# Varying a nanobody against an RNA methyltransferase

The nanobody studied here covers a patch of an RNA methyltransferase where a helix ends, turns through a short loop and continues as a strand, with the protein's C-terminal tail nearby. This surface mixes charged and hydrophobic side chains with exposed backbone.

Target sequence: MAFDEGLATRIRDLLADRLDVAEKRMFGGLAFLVNGHLACGVRHDELMVRLPAEEHEAALGEAGAKPFDMTGRPMKGWVVIDAAALAEDDDLRRWVGRGVAFAGELPPK

Starting nanobody sequence: QVQLVESGGGVVQPGRSLRLSCAASGFTSSIRAMGWYRQAPGKQRELVARIVLKDGSTNYADSVKGRFTISRDNSKNTMYLQMNSLKPEDTAVYYCAANVVLPSGSRSSHWGQGTQVTVSS

Computed backbone of the complex, before any changes:
């Protein structure tokens, strides 16, 4: 439905040199696919990031991270990062990079 | 739309060379970068080489540096991969890829069908 165009532009800039990136409207926002797999997305002013399932609990303990909840229950392997935690480019780069690394390790689609 | 057609794959002995070609057609003005990926059996697809069309800058996987050269013929919308000193580890299906940036800023990726390169004694 709606997503912050500024945040989307920052993500596009981070991924500008890749050949395997596509964008798709999903989850009421904008999703970024890498290697044919969902890596991250923007919904309103928050970043959704896909992580290995074994990293999920630890990631929720990081500043600004919270469960991604579509049905009243957290989606395993996904976290949502608050806008305040993404103010610095290095923080955004770190979170986006984690989702990209996850998607890049999956079989190509 | 953008269409990509690869050619030049085959079976060669170690130490020999091959030259892959990728001809682009359709809305080629929207292409911002092109390159080659490869996928060996049981392995994930990996970037081999990339060229940015605007400034000609290139990037290579460490495993092919000094042996492979990516280039582009502007007059033919054709990209090439010169593969020298081929090793059995280079055996893979090689895919031409292009990344397109639409006026909206949105990105999409386009892929060829792949061409087999087999390096065996």
């Amino acid at each position: 439905m709606a997503f912050d165009e500024g945040l989307a532009t920052r993500i596009r800039d981070l991924l500008a040199d890749r050949l395997d990136v596509a964008e798709k409207r999903m989850f009421g926002g904008l999703a970024f696919l890498v290697n044919g797999h969902l890596a991250c997305g923007v919904r309103h002013d928050e970043l959704m990031v896909r992580l290995p399932a074994e990293e999920h609990e630890a990631a929720l303990g990081e500043a600004g991270a919270k469960p991604f909840d579509m049905t009243g229950r957290p989606m395993k392997g996904w976290v949502v990062i608050d806008a305040a935690a993404l103010a610095e480019d290095d923080d955004l780069r770190r979170w986006v990079g984690r989702g990209v690394a996850f998607a890049g390790e999956l079989p190509p689609k | 739309q953008v269409q990509l057609v690869e050619s030049g794959g085959g079976v060669v002995q170690p130490g020999r060379s091959l030259r892959l070609s990728c001809a682009a057609s359709g809305f080629t003005s929207s292409i911002r970068a092109m390159g080659w990926y490869r996928q060996a059996p049981g392995k994930q697809r990996e970037l081999v080489a990339r060229i940015v069309l605007k400034d000609g800058s290139t990037n290579y996987a460490d495993s092919v540096k000094g042996r492979f050269t990516i280039s582009r013929d502007n007059s033919k919308n054709t990209m090439y991969l010169q593969m020298n000193s081929l090793k059995p580890e280079d055996t893979a299906v090689y895919y031409c890829a292009a990344n397109v940036v639409l006026p909206s800023g949105s990105r999409s990726s386009h892929w060829g069908q792949g061409t087999q390169v087999t390096v065996s004694s």

All structures and outcomes here are predicted computationally, not measured by experiment. Residues are numbered sequentially along each chain, without an antibody numbering scheme. Every mutation is in the nanobody, and each candidate is compared with its parent, the best design so far.

## Serine 109 to tryptophan

Ser109, in the third binding loop (CDR3), rests against the target's Asp20. With tryptophan here, the candidate ranks worse and is set aside. It has no reliable modelled pose, so crowding by the large ring is only a possible explanation.

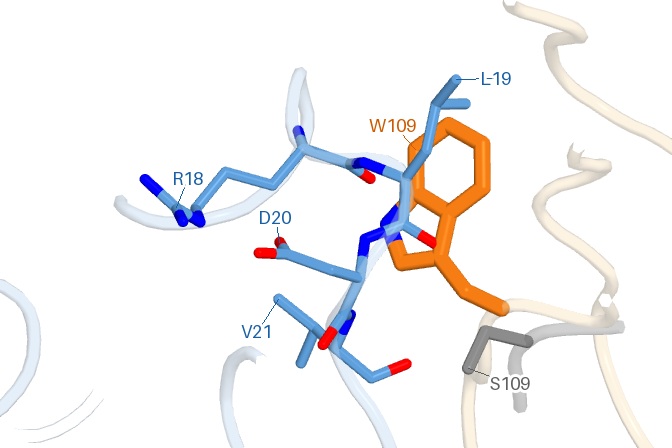
Serine 109 to tryptophan, overlaid on the parent's pose near target Leu19 and Asp20, with the old side chain gray, the new one orange and target residues blue. These views use one predicted model apiece and draw its polar contacts as dashes; the text counts only contacts that most of the models share.

## Alanine 33 to valine

Ala33, in CDR1, only grazes the target's Leu19. Valine makes a far better predicted binder, which becomes the parent.

Val33 sits against target Asp17 and Leu19, suggesting that its two extra methyl groups fill space beside the loop. The framework contacts also shift: Gln44 meets the target's Pro107 and Pro108, and Arg45 hydrogen-bonds to the backbone of target Lys109. The nanobody's Ser109 and Trp111 lose their packing against target Asp20.

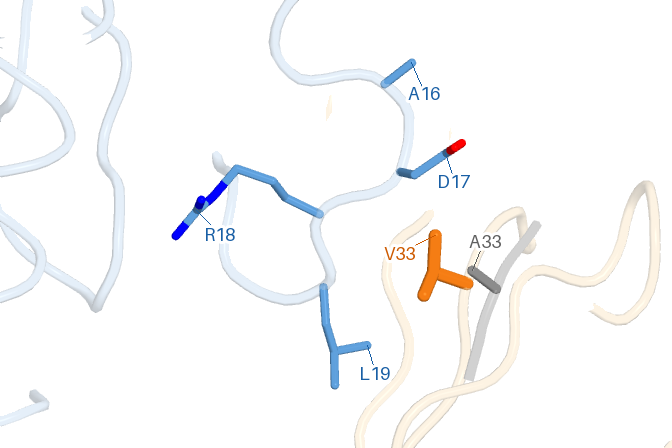
Alanine 33 to valine, beside target Asp17 and Leu19.

## Valine 33 to aspartate and serine 109 to asparagine

Val33 contacts target Asp17 and Leu19, while Ser109 now hydrogen-bonds to the backbone of target Leu19 and Val21. The calculation disfavors this pair of mutations.

Asn109 lies against target Asp20 and Val21, but Asp33 keeps only the Leu19 contact, and the newly gained tail contacts disappear. Repulsion between Asp33 and the target's Asp17 may contribute.

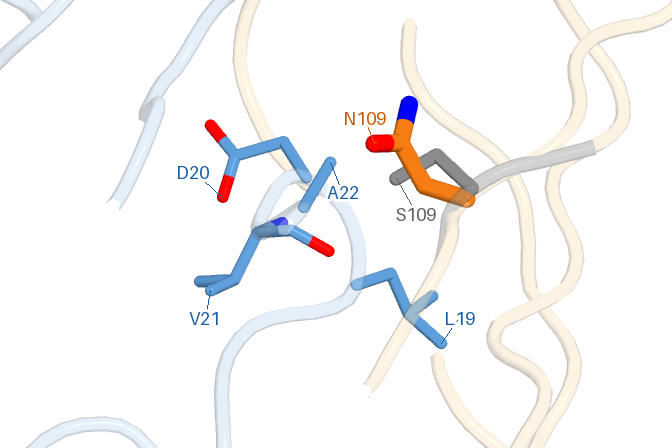
Serine 109 to asparagine, beside target Asp20 and Val21.

## Valine 33 to glutamine and asparagine 99 to lysine

Both old residues touch the target's Leu19, and Asn99, in CDR3, also hydrogen-bonds to the target backbone at Leu19 and Val21. The candidate is a poorer predicted binder.

Gln33 bonds to the target backbone at Ala16, and Lys99 at Leu15 and Arg18, while the same tail contacts are lost. The longer side chains may displace the nanobody, so that their new hydrogen bonds come at the cost of existing interactions.

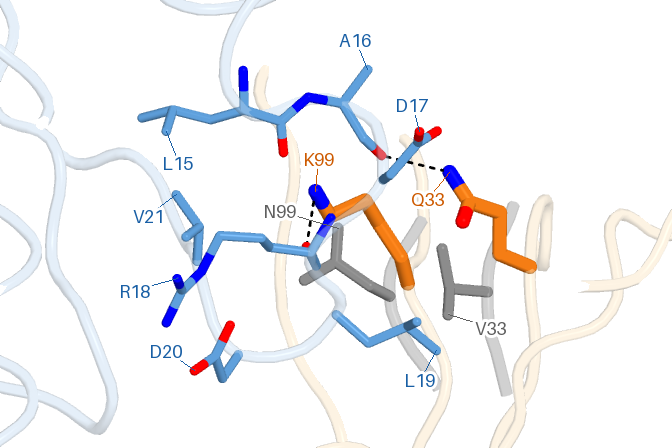
Asparagine 99 to lysine and valine 33 to glutamine, along target Leu15 through Val21.

## Valine 52 to aspartate, glycine 105 to arginine and arginine 107 to tyrosine

Val52, in CDR2, touches target Asp17. In CDR3, the Gly105 backbone bonds to target Arg12, and Arg107 bonds to the target backbone at Leu15, Ala16 and Arg18. Together the mutations rank far worse.

No dependable pose emerges. Asp52 and Arg105 would each face a like charge in the parent's arrangement, which could be part of the cost.

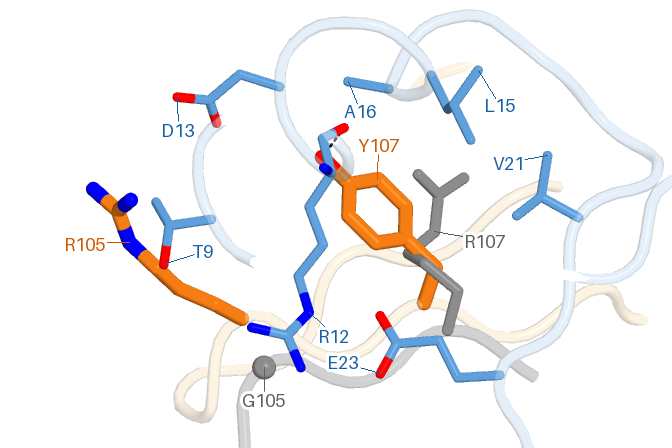
Arginine 107 to tyrosine and glycine 105 to arginine, with target Arg12, Ala16 and Glu23.

## Valine 33 to aspartate, asparagine 99 to alanine and serine 106 to glutamate

Val33 and Asn99 both contact the target's Leu19, and Ser106, in CDR3, hydrogen-bonds to target Arg12 and Glu23. The combination is predicted to impair binding.

Asp33 loses the contact with target Asp17, Ala99 cannot make asparagine's hydrogen bonds, and Glu106 hardly reaches target Glu23 and Arg25. Any of these losses could matter.

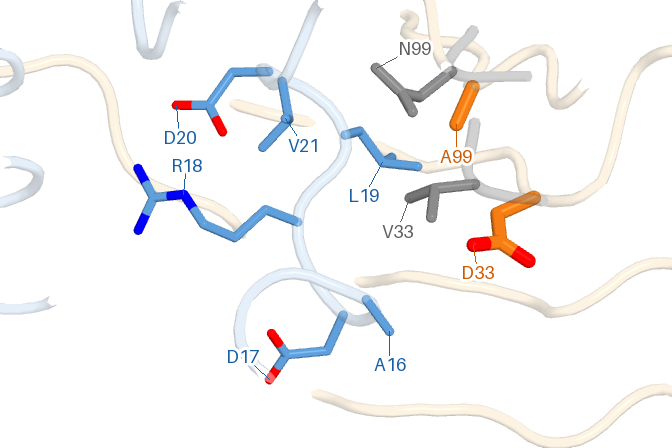
Valine 33 to aspartate and asparagine 99 to alanine, near target Asp17, Leu19 and Val21.

## Methionine 34 to isoleucine, asparagine 99 to arginine and glycine 105 to alanine

Met34, in CDR1, brushes the target's Leu19, Asn99 bonds to the target backbone there, and Gly105 bonds to target Arg12. This candidate is strongly disfavored and cannot be placed on the target with confidence. Arginine may be too long for position 99, but its effect cannot be separated from the others.

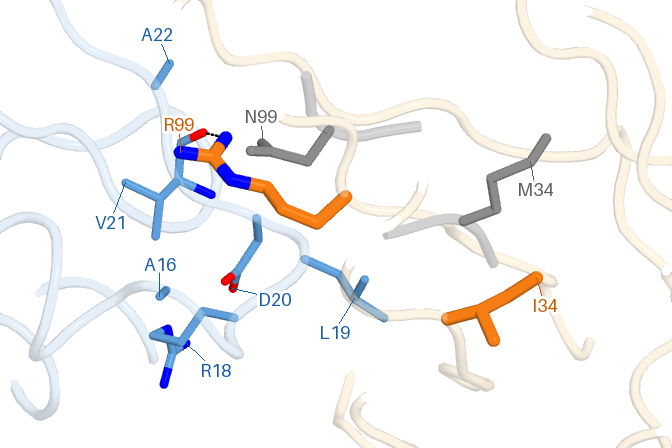
Asparagine 99 to arginine and methionine 34 to isoleucine, with target Leu19 and Val21.

## Arginine 32 to histidine and serine 109 to leucine

Arg32, in CDR1, touches the target's Ala16 and bonds to its backbone, while Ser109 bonds to the backbone of target Leu19 and Val21. The candidate ranks better, and both mutations pass into the new parent.

His32 has no lasting target contact, Leu109 leans on target Leu19, and Val33 adds a contact with target Arg18. Hydrophobic packing between the two leucines is a plausible source of the gain, although neither mutation is tested alone.

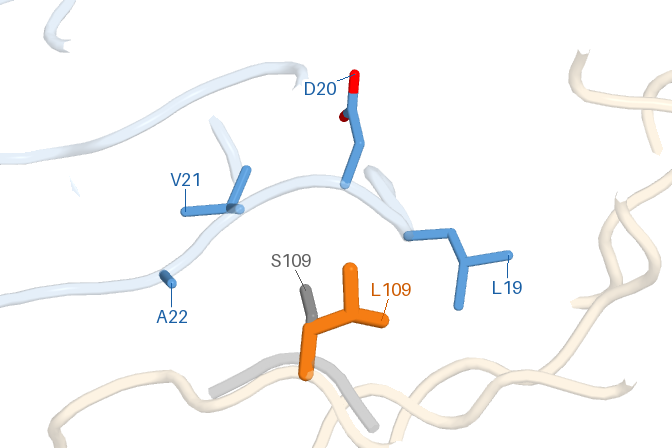
Serine 109 to leucine, beside target Leu19 and Val21.

## Valine 52 to isoleucine, arginine 107 to leucine and leucine 109 to serine

Val52 touches target Asp17, Arg107 bonds to the backbone at the end of the target's helix, and Leu109 touches target Leu19. The result is a poorer predicted binder.

Ile52 keeps valine's contact, Leu107 lies against target Arg12, Leu15, Ala16 and Val21, and Ser109 pairs backbone to backbone with Val21. These contacts apparently do not make up for the lost hydrogen bonds and reduced packing around Leu19.

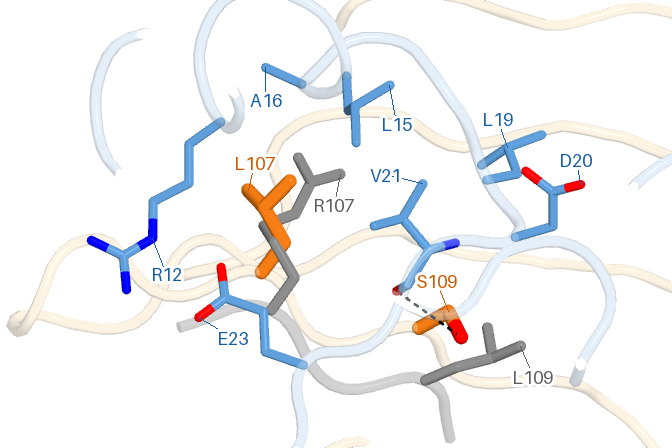
Arginine 107 to leucine and leucine 109 to serine, near target Leu15, Leu19 and Val21.

## Arginine 107 to leucine and leucine 109 to serine

The same two CDR3 residues, which hold the target's helix end and Leu19, now change while Val52 stays. This candidate ranks far worse than the parent.

Leu107 meets target Arg12, Leu15 and Val21, and Ser109 meets target Asp20 and Val21. Losing arginine's bonds to the helix end, along with two framework contacts to the tail, may account for the drop.

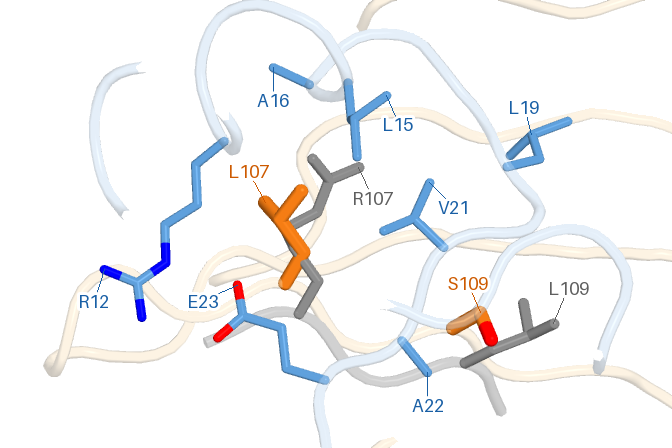
Arginine 107 to leucine and leucine 109 to serine, with target Arg12, Leu19 and Glu23.

## Arginine 107 to leucine

Here Arg107, with its bonds to the target backbone at Leu15, Ala16 and Arg18, is replaced alone. The mutation is predicted to be very harmful, and the model yields no trustworthy pose.

The end of a helix exposes carbonyl oxygens that suit a positively charged hydrogen-bond donor. This parent seems to depend on that interaction, which leucine cannot supply.

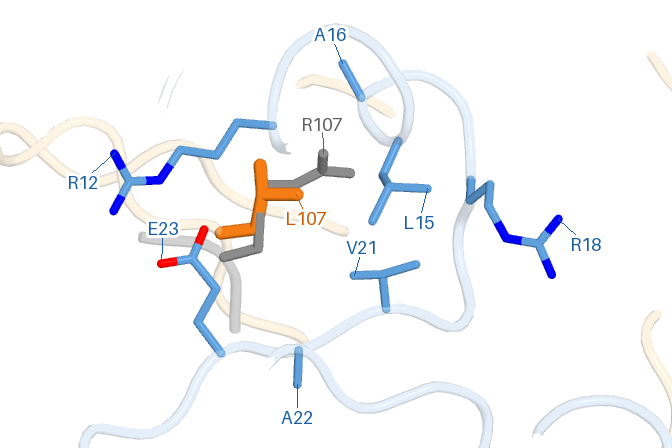
Arginine 107 to leucine, with target Leu15, Ala16 and Arg18.

## Glycine 35 to lysine, glycine 105 to glutamate and serine 106 to tyrosine

Gly35, in CDR1, scarcely contacts the target's Leu19. Gly105 and Ser106 bond to target Arg12, and Ser106 also to target Glu23. The calculation strongly disfavors the candidate and leaves its pose uncertain. Three small residues become large ones, so a lack of room is a reasonable guess.

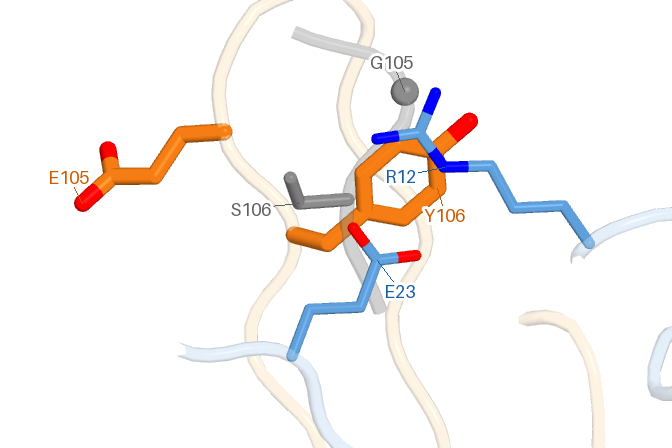
Serine 106 to tyrosine and glycine 105 to glutamate, overlaid on the parent's pose near target Arg12 and Glu23.

## Valine 52 to isoleucine and arginine 107 to leucine

Val52 rests on the target's Asp17, and Arg107 holds the helix end. Changing both gives a far poorer predicted binder.

Ile52 still touches Asp17, but Leu107 packs only against target Arg12, keeping a backbone bond to target Glu23. The nanobody's Arg50 and Ala97 also lose hold of target Leu19. Isoleucine apparently cannot compensate for the missing arginine.

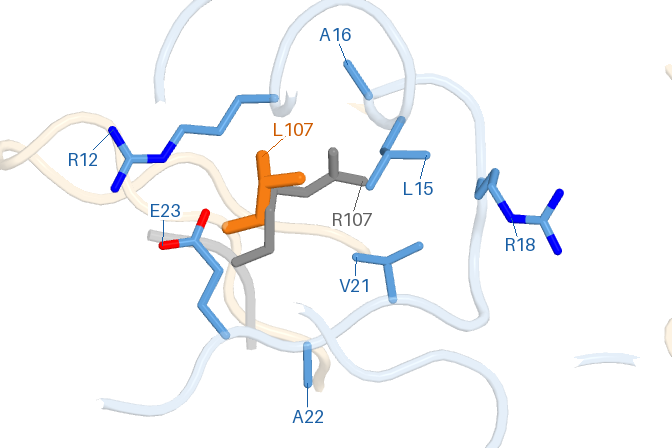
Arginine 107 to leucine, near target Arg12, Val21 and Glu23.

## Valine 52 to histidine, asparagine 99 to valine and serine 104 to tyrosine

Val52 contacts target Asp17, Asn99 bonds to the target backbone, and Ser104, in CDR3, just skims target Arg12. The candidate ranks far worse. Valine cannot form Asn99's side-chain hydrogen bonds, but without a credible pose the cause remains open.

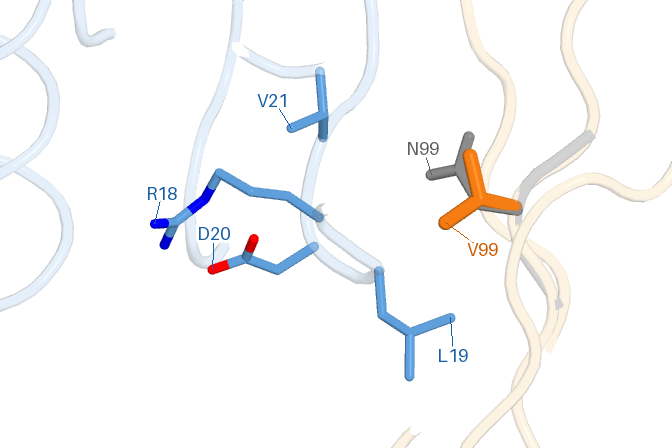
Asparagine 99 to valine, overlaid on the parent's pose near target Leu19 and Val21.

## Histidine 32 to arginine, valine 101 to threonine and arginine 107 to leucine

Neither His32 nor CDR3's Val101 touches the target consistently, whereas Arg107 bonds to its helix end. The combination is predicted to improve binding greatly and becomes the parent.

Arg32 regains its bond to the backbone of target Ala16. Leu107 nestles against target Arg12, Leu15 and Val21 and preserves the backbone bonds to target Glu23, while the nanobody's Lys54 gains a salt bridge with target Asp17.

Since Leu107 alone is disfavored, its effect depends on one or both accompanying mutations. Arg32 may take over at the helix end, freeing position 107 for hydrophobic packing. Thr101 makes no persistent target contact, so the contacts do not explain any part it plays.

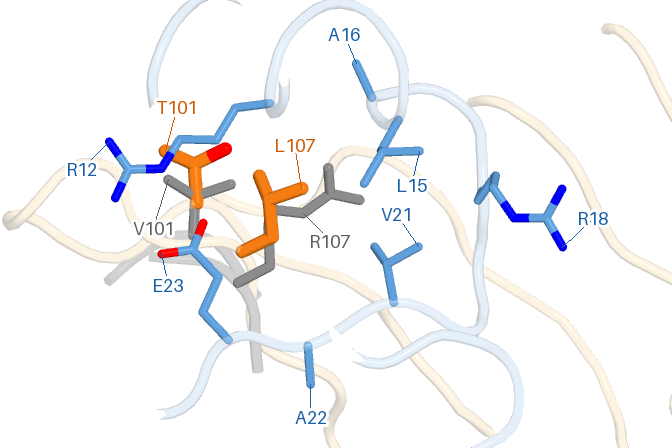
Arginine 107 to leucine and valine 101 to threonine, with target Arg12, Leu15, Val21 and Glu23.

## Valine 33 to leucine

Val33 now touches the target's Asp17, Arg18 and Leu19. Leucine is predicted to be harmless, ranking about the same, so the parent keeps valine.

Leu33 retains the Asp17 and Arg18 contacts but loses Leu19, and the Lys54 salt bridge also goes. The contacts do not explain the even result, though the site appears to accept either branched hydrophobic side chain.

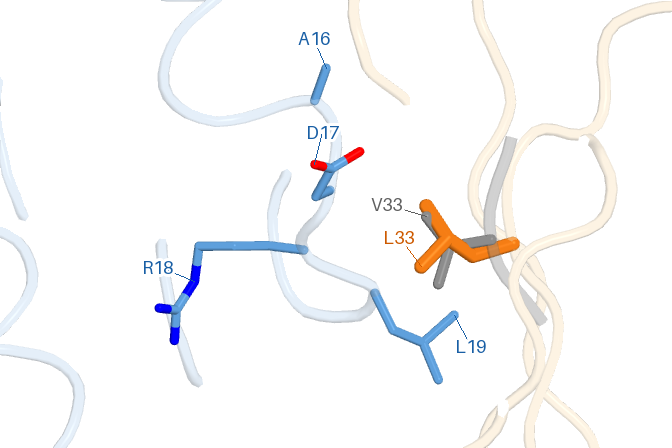
Valine 33 to leucine, beside target Asp17, Arg18 and Leu19.

## Arginine 50 to tyrosine and lysine 54 to tyrosine

In CDR2, Arg50 touches target Leu19 and bonds to the backbone of target Asp17, whose side chain pairs with Lys54. The double mutation is strongly disfavored.

Tyr50 keeps only the Leu19 contact, and Tyr54 has no stable partner. Removing two positive charges and their bonds beside an acidic residue is the likely cost.

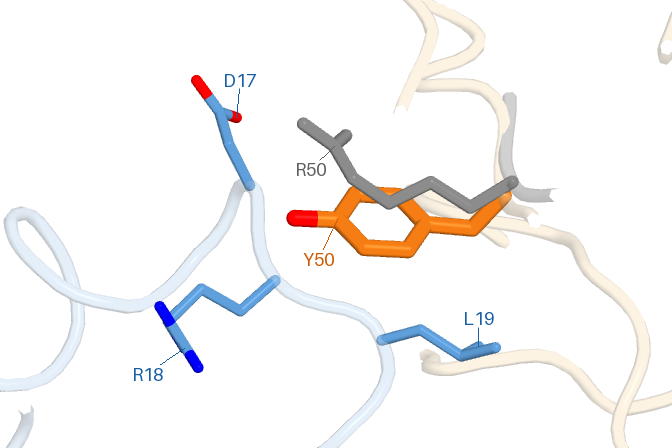
Arginine 50 to tyrosine, beside target Asp17 and Leu19.

## Valine 33 to aspartate and asparagine 99 to glutamine

Val33 lies along the target's loop, and Asn99 bonds to the backbone of target Leu19 and Val21. The candidate is a far poorer predicted binder, with no well-defined pose. Aspartate may be repelled by target Asp17, and glutamine's extra carbon may misalign the amide.

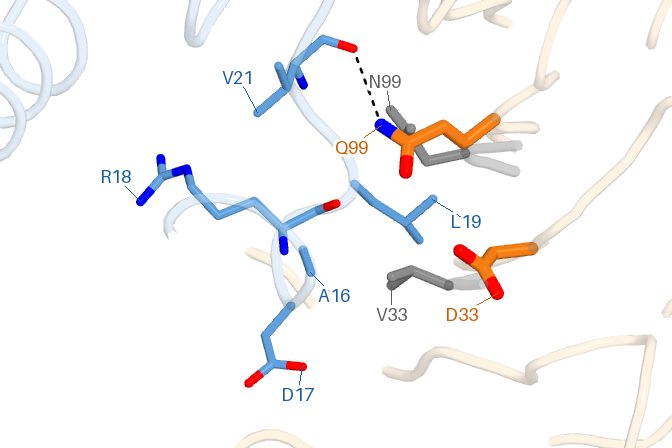
Asparagine 99 to glutamine and valine 33 to aspartate, with target Asp17, Leu19 and Val21.

## The final design and what the target wants

The best design carries alanine 33 to valine, valine 101 to threonine, arginine 107 to leucine and serine 109 to leucine, with position 32 back at its original arginine. It ranks far better than the start, and its interface is predicted with confidence.

Final nanobody sequence: QVQLVESGGGVVQPGRSLRLSCAASGFTSSIRVMGWYRQAPGKQRELVARIVLKDGSTNYADSVKGRFTISRDNSKNTMYLQMNSLKPEDTAVYYCAANVTLPSGSLSLHWGQGTQVTVSS

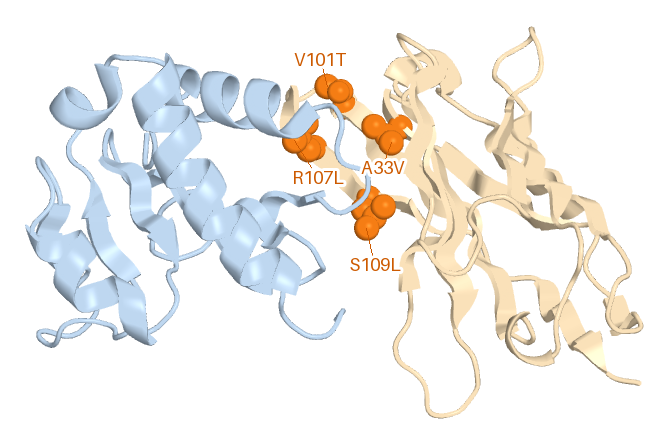
The final complex, with the target pale blue, the nanobody pale orange and side chains that differ from the start as orange spheres.

The predictions favor a binder that surrounds the target's Leu19, here with Val33, Tyr37, Arg50, Ala97, Asn99 and Leu109. The clearest preference is for valine or leucine at position 33, while the evidence for Leu109 is less direct. They also favor hydrogen bonds to the exposed target backbone from Arg32, Arg50 and Asn99, with positive charge near target Asp17. Small residues at nanobody positions 105 and 106 engage target Arg12 and Glu23, and the framework's Gln44 and Arg45 hold the tail.

Leucine at nanobody position 107 is favored only in the candidate that also has Arg32 and Thr101, so it seems best to avoid removing the arginines at both 32 and 107. The calculations also disfavor tryptophan at 109 and, on the evidence of combined mutations only, polar or acidic residues at 33, replacements for Asn99 or Gly105, and tyrosines in place of Arg50 and Lys54.